Interviewer: The target is the bacterial molybdopterin synthase sulfur carrier subunit: MKLRVLLFAQCSDIVGSRKVDLDLPDGSTVQDLMDHFSAKYPPMKKLDRSIMLSVNQEYVEREQLLKDGDEVAVITPVSGG

The starting nanobody is: QVQLQESGGGLVQAGGSLRLSCAASGFTDSIYLTGWYRQAPGKEREFVAAIYSDGGTDYADSVKGRFTISRDNAKNTVYLQMNSLKPEDTAVYYCAADTKLDGVLNRYWGQGTQVTVSS

Computed backbone of the complex, before any changes:
């Protein structure tokens, strides 16, 4: 399952990019996407509780299933300033 | 009751500038993020720029260095200054305001303003 991930503010700094193409197993949830980033980029763990996630530009719950071709935005509630 | 009104779109030659405005009214919840999105014919709507309540900003790579998002709190208005415009910037530009109340997240959309950049 192929996804496009947009990273905002501190999340983009941690990952080193504003866009990431991501492959996850079919049946993965929004939370599974967050777990992927937290494992690959350990500083993301400290932001996990505050991160807001949108799928195709609409806010969603972390239990929502992802579909092939979804765009996921990883948004912080503040710029991190 | 809640409204976002975009303005400032129009026709401009390549290399020109436009300033878009997004005036917010009727919001009782705090807006924590205001953003600009754009949709070209036959394409998906894409993120352009955002401004946080603390003044921080994010930009799409395709517009960074050319576009500047700003806010005038006295007017409840967010601006997108677009410089060095290119034909590929042609799109309907939408503003969106994100609110959080009692843990509930909402995104409100404006109706859009057309920007056309001629070569």

Designer: All structures and outcomes here are computed, not measured, and real binding may differ.

Interviewer: Numbering each chain sequentially, take the binder changes G56→V/L101→E/N106→Y. Does this design hold onto the target as well as the start, our baseline?

Designer: No, it is predicted to hold on far less well. In the baseline, binder G56 in CDR2 grazes target S79. In CDR3, N106 grazes target Y59 and L101 has no lasting partner. Although these contacts are marginal, the new design has no reliable placement, and no single change can be blamed.

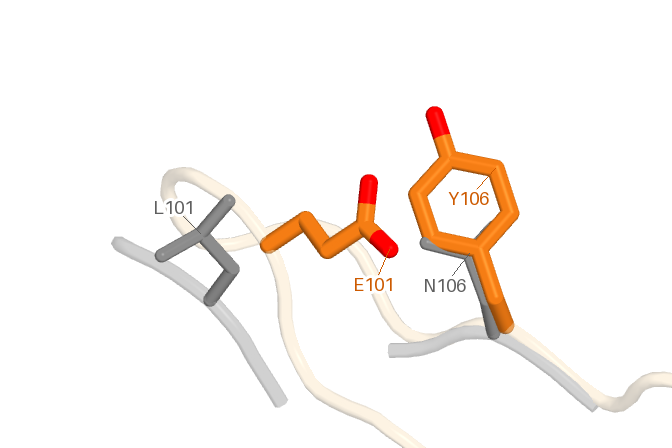
N106→Y and L101→E are shown with old side chains gray and new ones orange, while target residues, otherwise blue, are too distant to appear. The close-ups each come from a single predicted structure, whose polar contacts are dashed; the text goes by what most predictions agree on, which may be fewer bonds.

Interviewer: Would D98→N outcompete the baseline for the target?

Designer: No, it is expected to lose badly. D98, in the binder's CDR3, lies against target Y59 and hydrogen-bonds to it. Asparagine is nearly the same size, yet no convincing complex emerges. That suggests the charged carboxylate matters, perhaps as a stronger acceptor for the tyrosine hydroxyl.

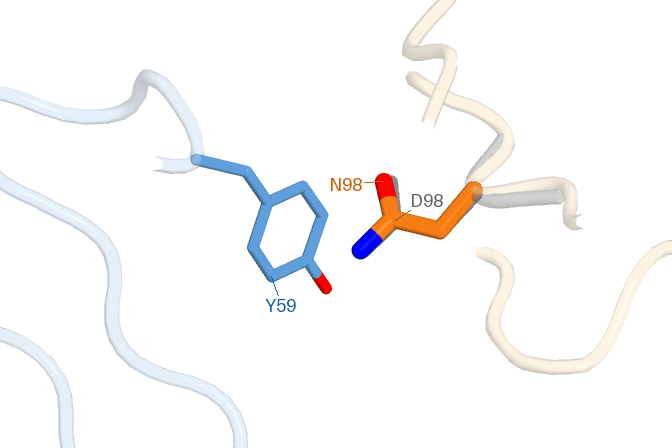
D98→N is shown beside target Y59.

Interviewer: Tighter or looser binding after D54→L/D98→W/N106→F?

Designer: Much looser, by prediction. Binder D54 in CDR2 normally hydrogen-bonds to the backbone and side chain of target S79, which leucine's side chain cannot do. The other changes put bulky rings near target Y59. The binder's position becomes uncertain, plausibly because both aspartates are gone.

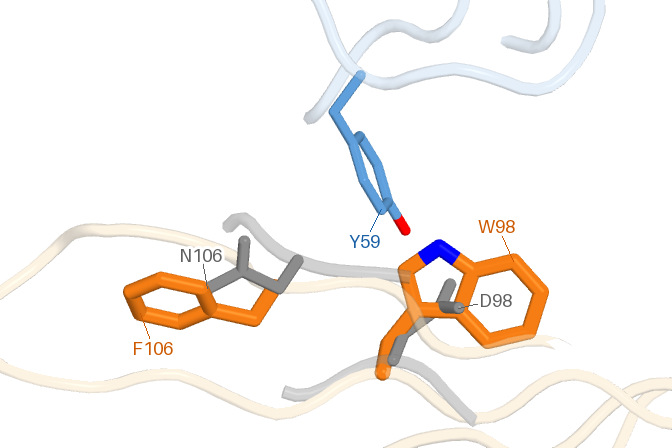
D98→W and N106→F are shown with target Y59.

Interviewer: True or false: compared with the baseline, D98→L/K100→F/R107→L alters binding very little.

Designer: False; modelled binding deteriorates sharply. In the baseline's CDR3, R107 hydrogen-bonds to the backbone of target Q57 and leans on target Y59, while K100 skims target M52. Making these and binder D98 hydrophobic leaves no dependable pose. I infer that greasy side chains cannot replace the polar bonds here.

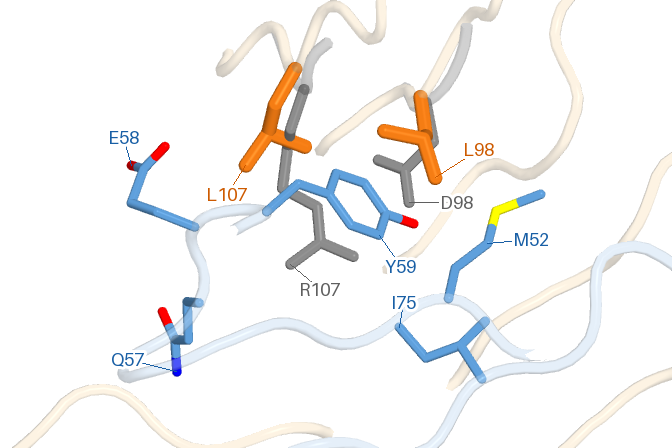
R107→L and D98→L appear among target M52, Q57, E58, Y59 and I75.

Interviewer: With L105→F, does the binder hold on as well as before?

Designer: Yes, about as well in the prediction. Leucine at this CDR3 position rests against target M52 and Y59, and phenylalanine does the same. Either hydrophobic side chain seems to suit that patch, and the ring brings no evident advantage, so the baseline keeps leucine.

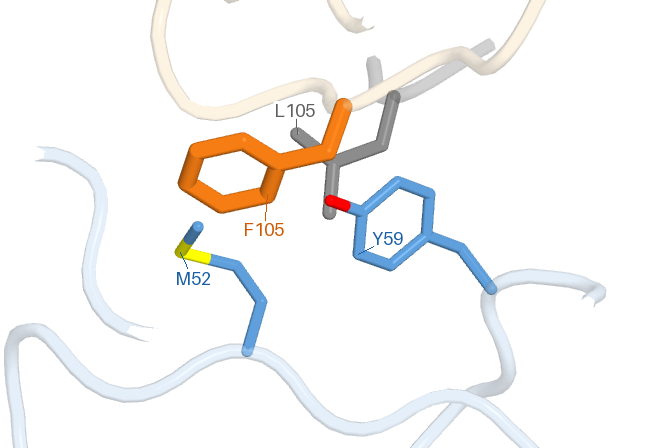
L105→F is shown with target M52 and Y59.

Interviewer: Would Y52→S beat the baseline to the target?

Designer: No, it is predicted to lose by a wide margin. Binder Y52 in CDR2 lies against target A9, P77, V78 and S79. Serine keeps a hydroxyl but is probably too small to span those loop residues, and the design has no well-defined binding position.

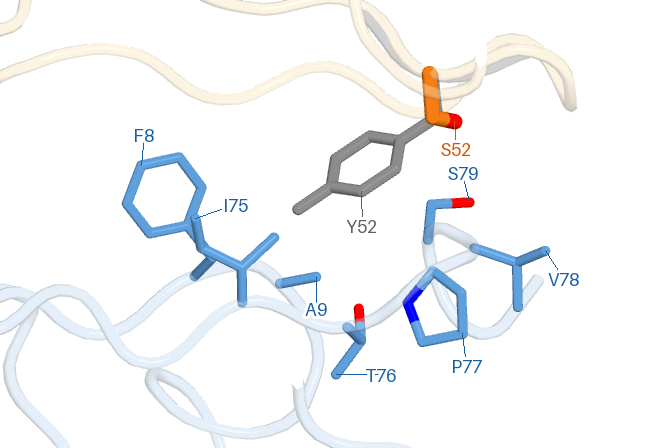
Y52→S is shown with target residues including A9, P77, V78 and S79.

Interviewer: Is binding tighter or looser with D54→K/D98→F/R107→P?

Designer: Far looser, as computed. Lysine reverses the charge beside target S79, phenylalanine removes the acceptor for target Y59, and proline replaces the arginine that reaches target Q57. Any of these could explain why no credible complex forms.

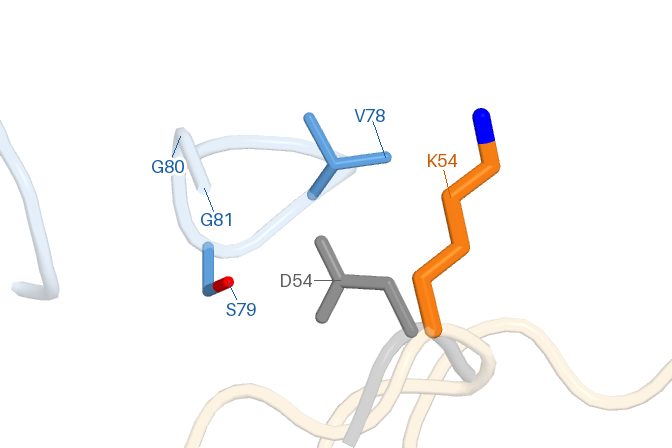
D54→K appears near target V78, S79, G80 and G81.

Interviewer: True or false: Y32→K/G56→N/R107→Q makes little difference to binding.

Designer: False; predicted binding falls steeply. Binder Y32 in CDR1 sits against target M52 and P77 and hydrogen-bonds to target Y59. Lysine may suit that largely nonpolar spot poorly, and glutamine may not reproduce binder R107's contacts. With three changes and no trustworthy pose, the cause stays open.

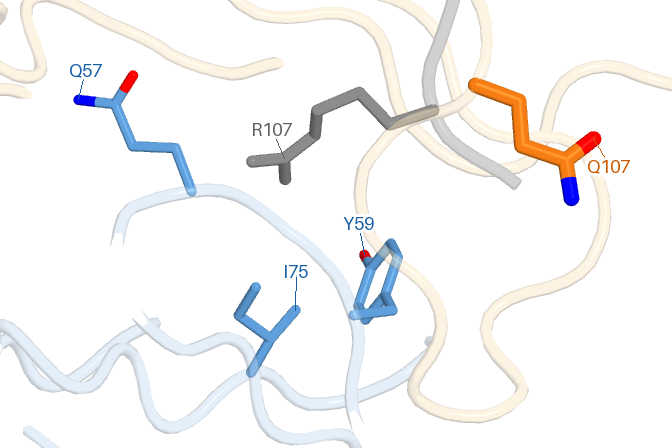
R107→Q is shown with target Q57, Y59 and I75.

Interviewer: Does the D58→Y design keep its hold on the target?

Designer: No, its expected hold is much weaker. Binder D58 in CDR2 forms a salt bridge with target R18, hydrogen-bonds to the backbone of target A9 and touches target F8. Tyrosine removes the charge and adds bulk, which may be why the binder can no longer be placed reliably.

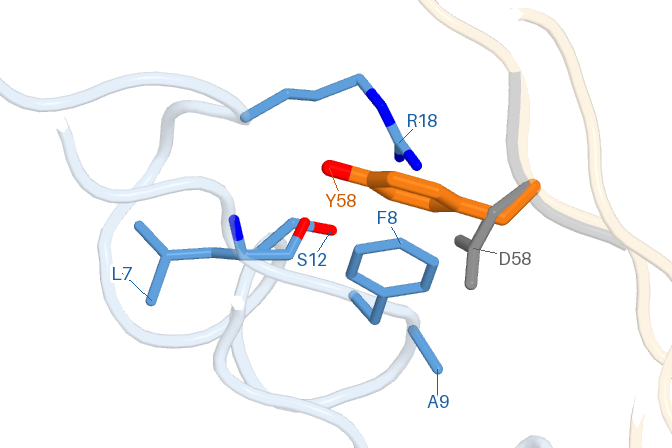
D58→Y appears among target L7, F8, A9, S12 and R18.

Interviewer: Would G56→N alone outcompete the baseline?

Designer: No, the prediction has it losing heavily. Binder G56 only brushes target S79, so its contacts don't explain why asparagine leaves the complex unresolved. CDR2 may need glycine's small size or unusual backbone angles. This change could also be enough to account for the Y32→K/G56→N/R107→Q result.

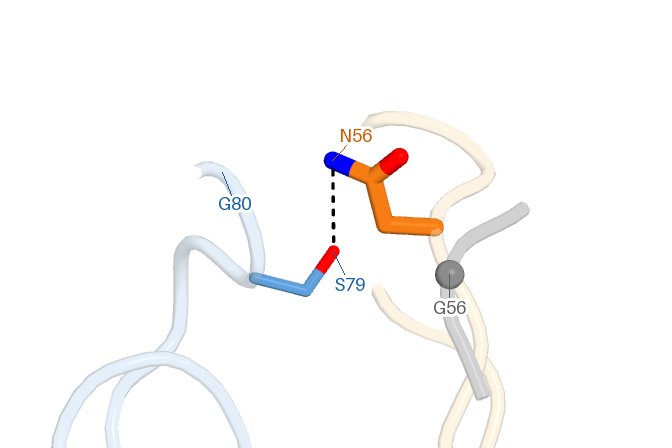
G56→N is shown beside target S79 and G80.

Interviewer: Tighter or looser after L33→R/Y52→F/G56→R?

Designer: Much looser in the model. Binder L33 in CDR1 lightly touches target I75, an unlikely partner for arginine. Phenylalanine keeps the ring of binder Y52, but the sensitive glycine is replaced too. No clear pose results, and we cannot tell whether losing the hydroxyl matters.

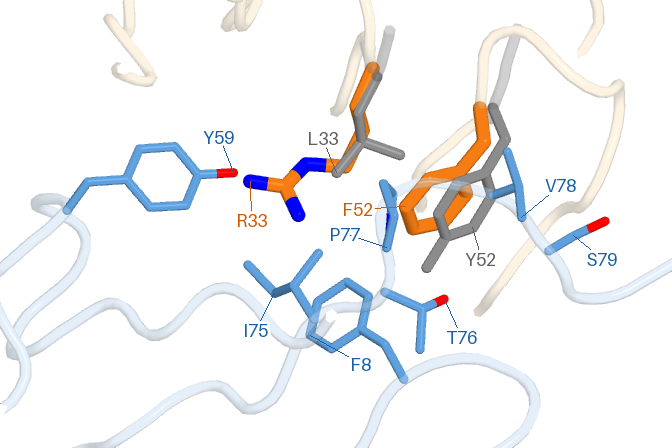
Y52→F and L33→R appear with target residues including F8, I75, P77 and S79.

Interviewer: True or false: L105→P leaves binding much as it is.

Designer: False; predicted binding improves greatly, and this becomes the baseline. Proline meets target M52 and Y59, just as leucine and phenylalanine do, so the contacts alone don't explain the gain. Its ring restricts the backbone, and my inference is that it holds CDR3 in a shape that fits this patch.

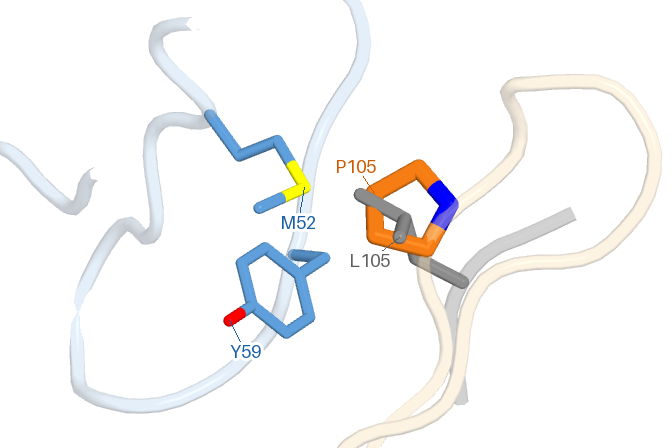
L105→P is shown with target M52 and Y59.

Interviewer: With binder P105 in place, does a D58→Y design hold on as well as the baseline?

Designer: No, it is predicted to hold on less well. The binder adopts a different pose, with the tyrosine against target M52 and Y59, whereas the aspartate engages target F8, A9 and R18. Aspartate is favored in both backgrounds, probably because its salt bridge and backbone hydrogen bond help orient the binder.

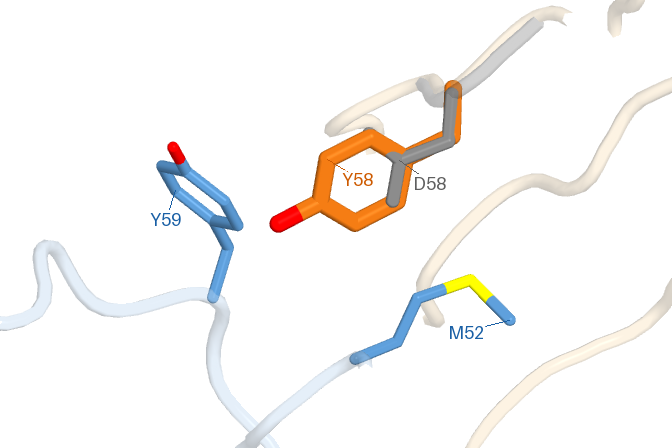
D58→Y is shown with target M52 and Y59, the old binder laid onto the new pose.

Interviewer: Would L33→V/G56→F/D98→M win the target from the baseline?

Designer: No, it is expected to fall far behind. Valine shortens the side chain near target I75, phenylalanine adds bulk near target S79, and methionine removes the carboxylate that bonds to target Y59. The lack of a firm pose fits the sensitivity that binder positions 56 and 98 each show alone.

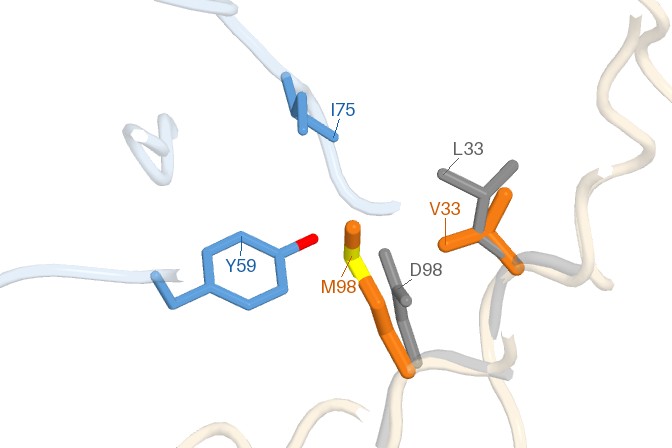
D98→M and L33→V appear with target Y59 and I75.

Interviewer: Does L33→Y make binding tighter or looser?

Designer: Far looser, according to the prediction. Binder L33 makes only glancing contact with target I75, yet tyrosine leaves the binder without a convincing placement. The larger, more polar side chain may crowd the interface or neighboring binder loops. A light contact need not mean spare room.

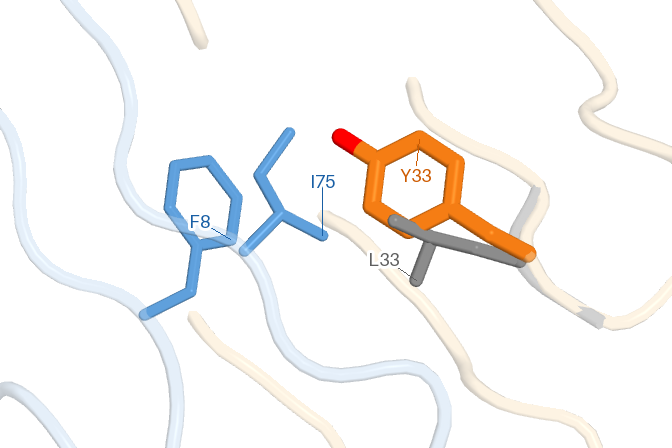
L33→Y is shown with target F8 and I75.

Interviewer: True or false: Y52→N/D54→Y/K100→W hardly affects binding.

Designer: False; computed binding deteriorates severely. In this baseline, binder K100 rests on target M52, while binder Y52 and D54 grip the target's tail around S79. The new design has no settled pose. Losing both the ring and the carboxylate from CDR2 is a likely cause, though tryptophan may contribute.

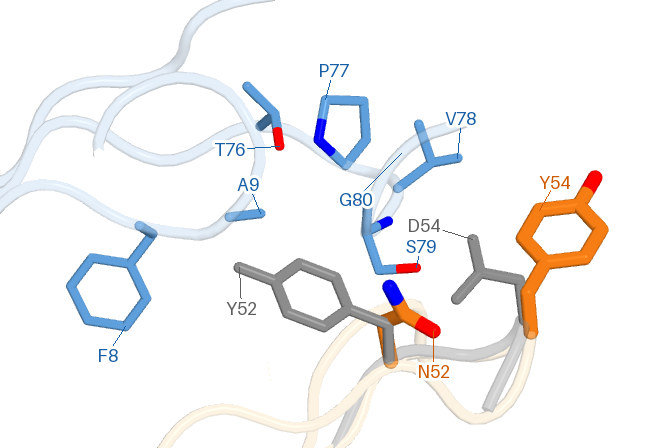
D54→Y and Y52→N appear with target F8, A9 and T76 through G80.

Interviewer: Does D54→Q/G56→N/P105→Y hold the target as well as the baseline does?

Designer: No, its modelled hold is far weaker. It replaces the aspartate and glycine beside target S79, along with the proline against target M52 and Y59, and no reliable complex remains. Since G56→N alone is so costly in the starting design, this says little about tyrosine at binder position 105.

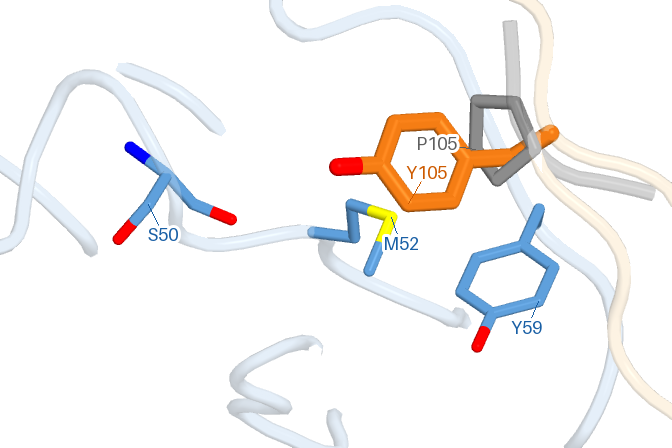
P105→Y is shown with target S50, M52 and Y59.

Interviewer: Would T28→I/Y32→F/N106→Y outcompete the baseline?

Designer: Yes, it is predicted to win by a wide margin, and all three changes join the baseline. Binder F32 stays against target M52 and P77 but gives up the hydrogen bond to target Y59, so the ring appears sufficient here. Position 28 in CDR1 has no persistent target contact before or after, and binder position 106 still only grazes target Y59. Elsewhere, binder Y52 gains a hydrogen bond to the backbone of target T76. That suggests a subtle adjustment of the fit, but no single change can take the credit.

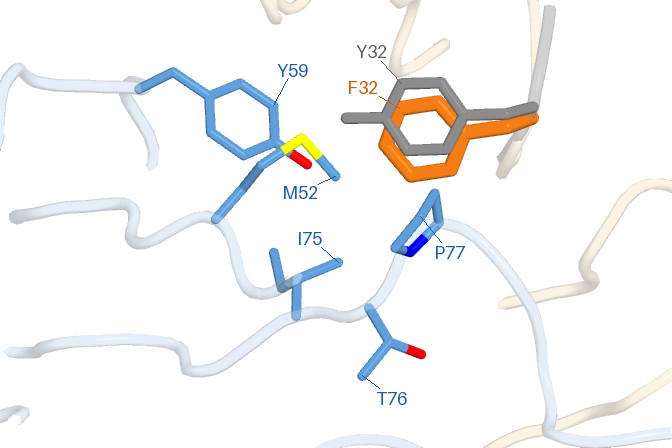
Y32→F appears among target M52, Y59, I75, T76 and P77.

Interviewer: Tighter or looser binding after D54→N?

Designer: Much looser, as predicted. Binder D54 hydrogen-bonds to the backbone and side chain of target S79, and with asparagine the pose becomes uncertain. The amide removes the charge and swaps an accepting oxygen for a donating nitrogen. As at binder position 98, similar shape seems insufficient without the carboxylate.

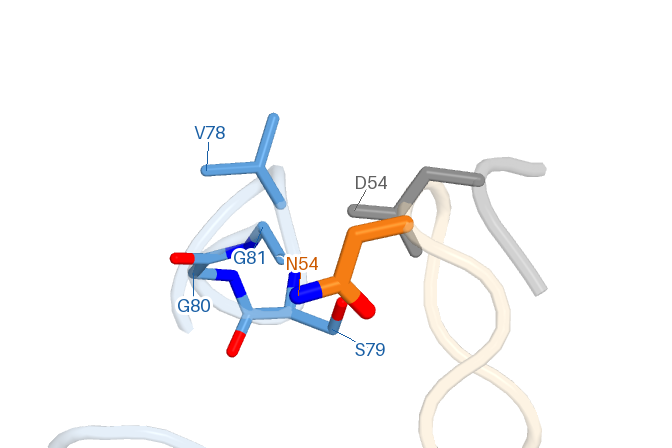
D54→N is shown near target V78, S79, G80 and G81.

Interviewer: Which design comes out best overall?

Designer: The one carrying T28→I/Y32→F/L105→P/N106→Y, which has a confidently modelled interface and is predicted to bind far better than the start: QVQLQESGGGLVQAGGSLRLSCAASGFIDSIFLTGWYRQAPGKEREFVAAIYSDGGTDYADSVKGRFTISRDNAKNTVYLQMNSLKPEDTAVYYCAADTKLDGVPYRYWGQGTQVTVSS

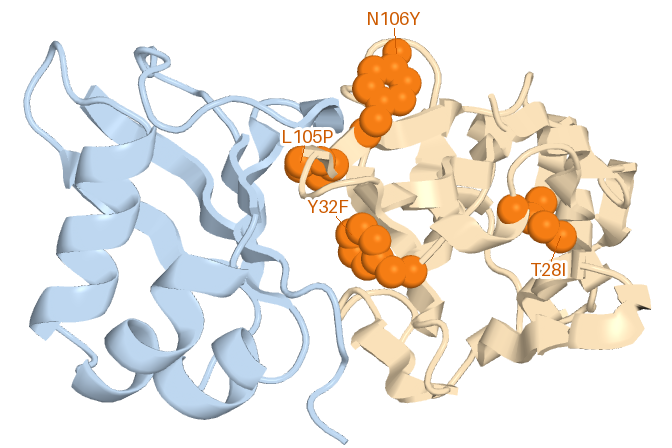
The whole final complex is shown with the target pale blue, the binder pale orange and side chains that differ from the start as orange spheres.

Interviewer: What does this target want from a binder?

Designer: The predictions favor aspartates at binder positions 54, 58 and 98, facing target S79, R18 and Y59 respectively. They also favor binder Y52 against the target's tail, glycine at binder position 56, and leucine at 33, which rests on target F8 in the final design. Around target M52, they prefer proline at binder position 105 and are content with a plain aromatic ring at 32, though the gain with F32 is seen only together with I28 and Y106.

Other contacts persist without being tested alone. Binder R107 engages target Q57 and Y59, and binder K100 meets target M52. In the binder's framework, Y37, R45 and W109 gather around target Q57, F47 meets target F8, and E44 pairs with target R4.

The predictions argue against neutralizing those aspartates, even with asparagine at binder position 54 or 98, and against shrinking binder Y52, giving position 56 a side chain or putting tyrosine at 33. They favor keeping the polar anchors and fitting compact hydrophobic contacts around them.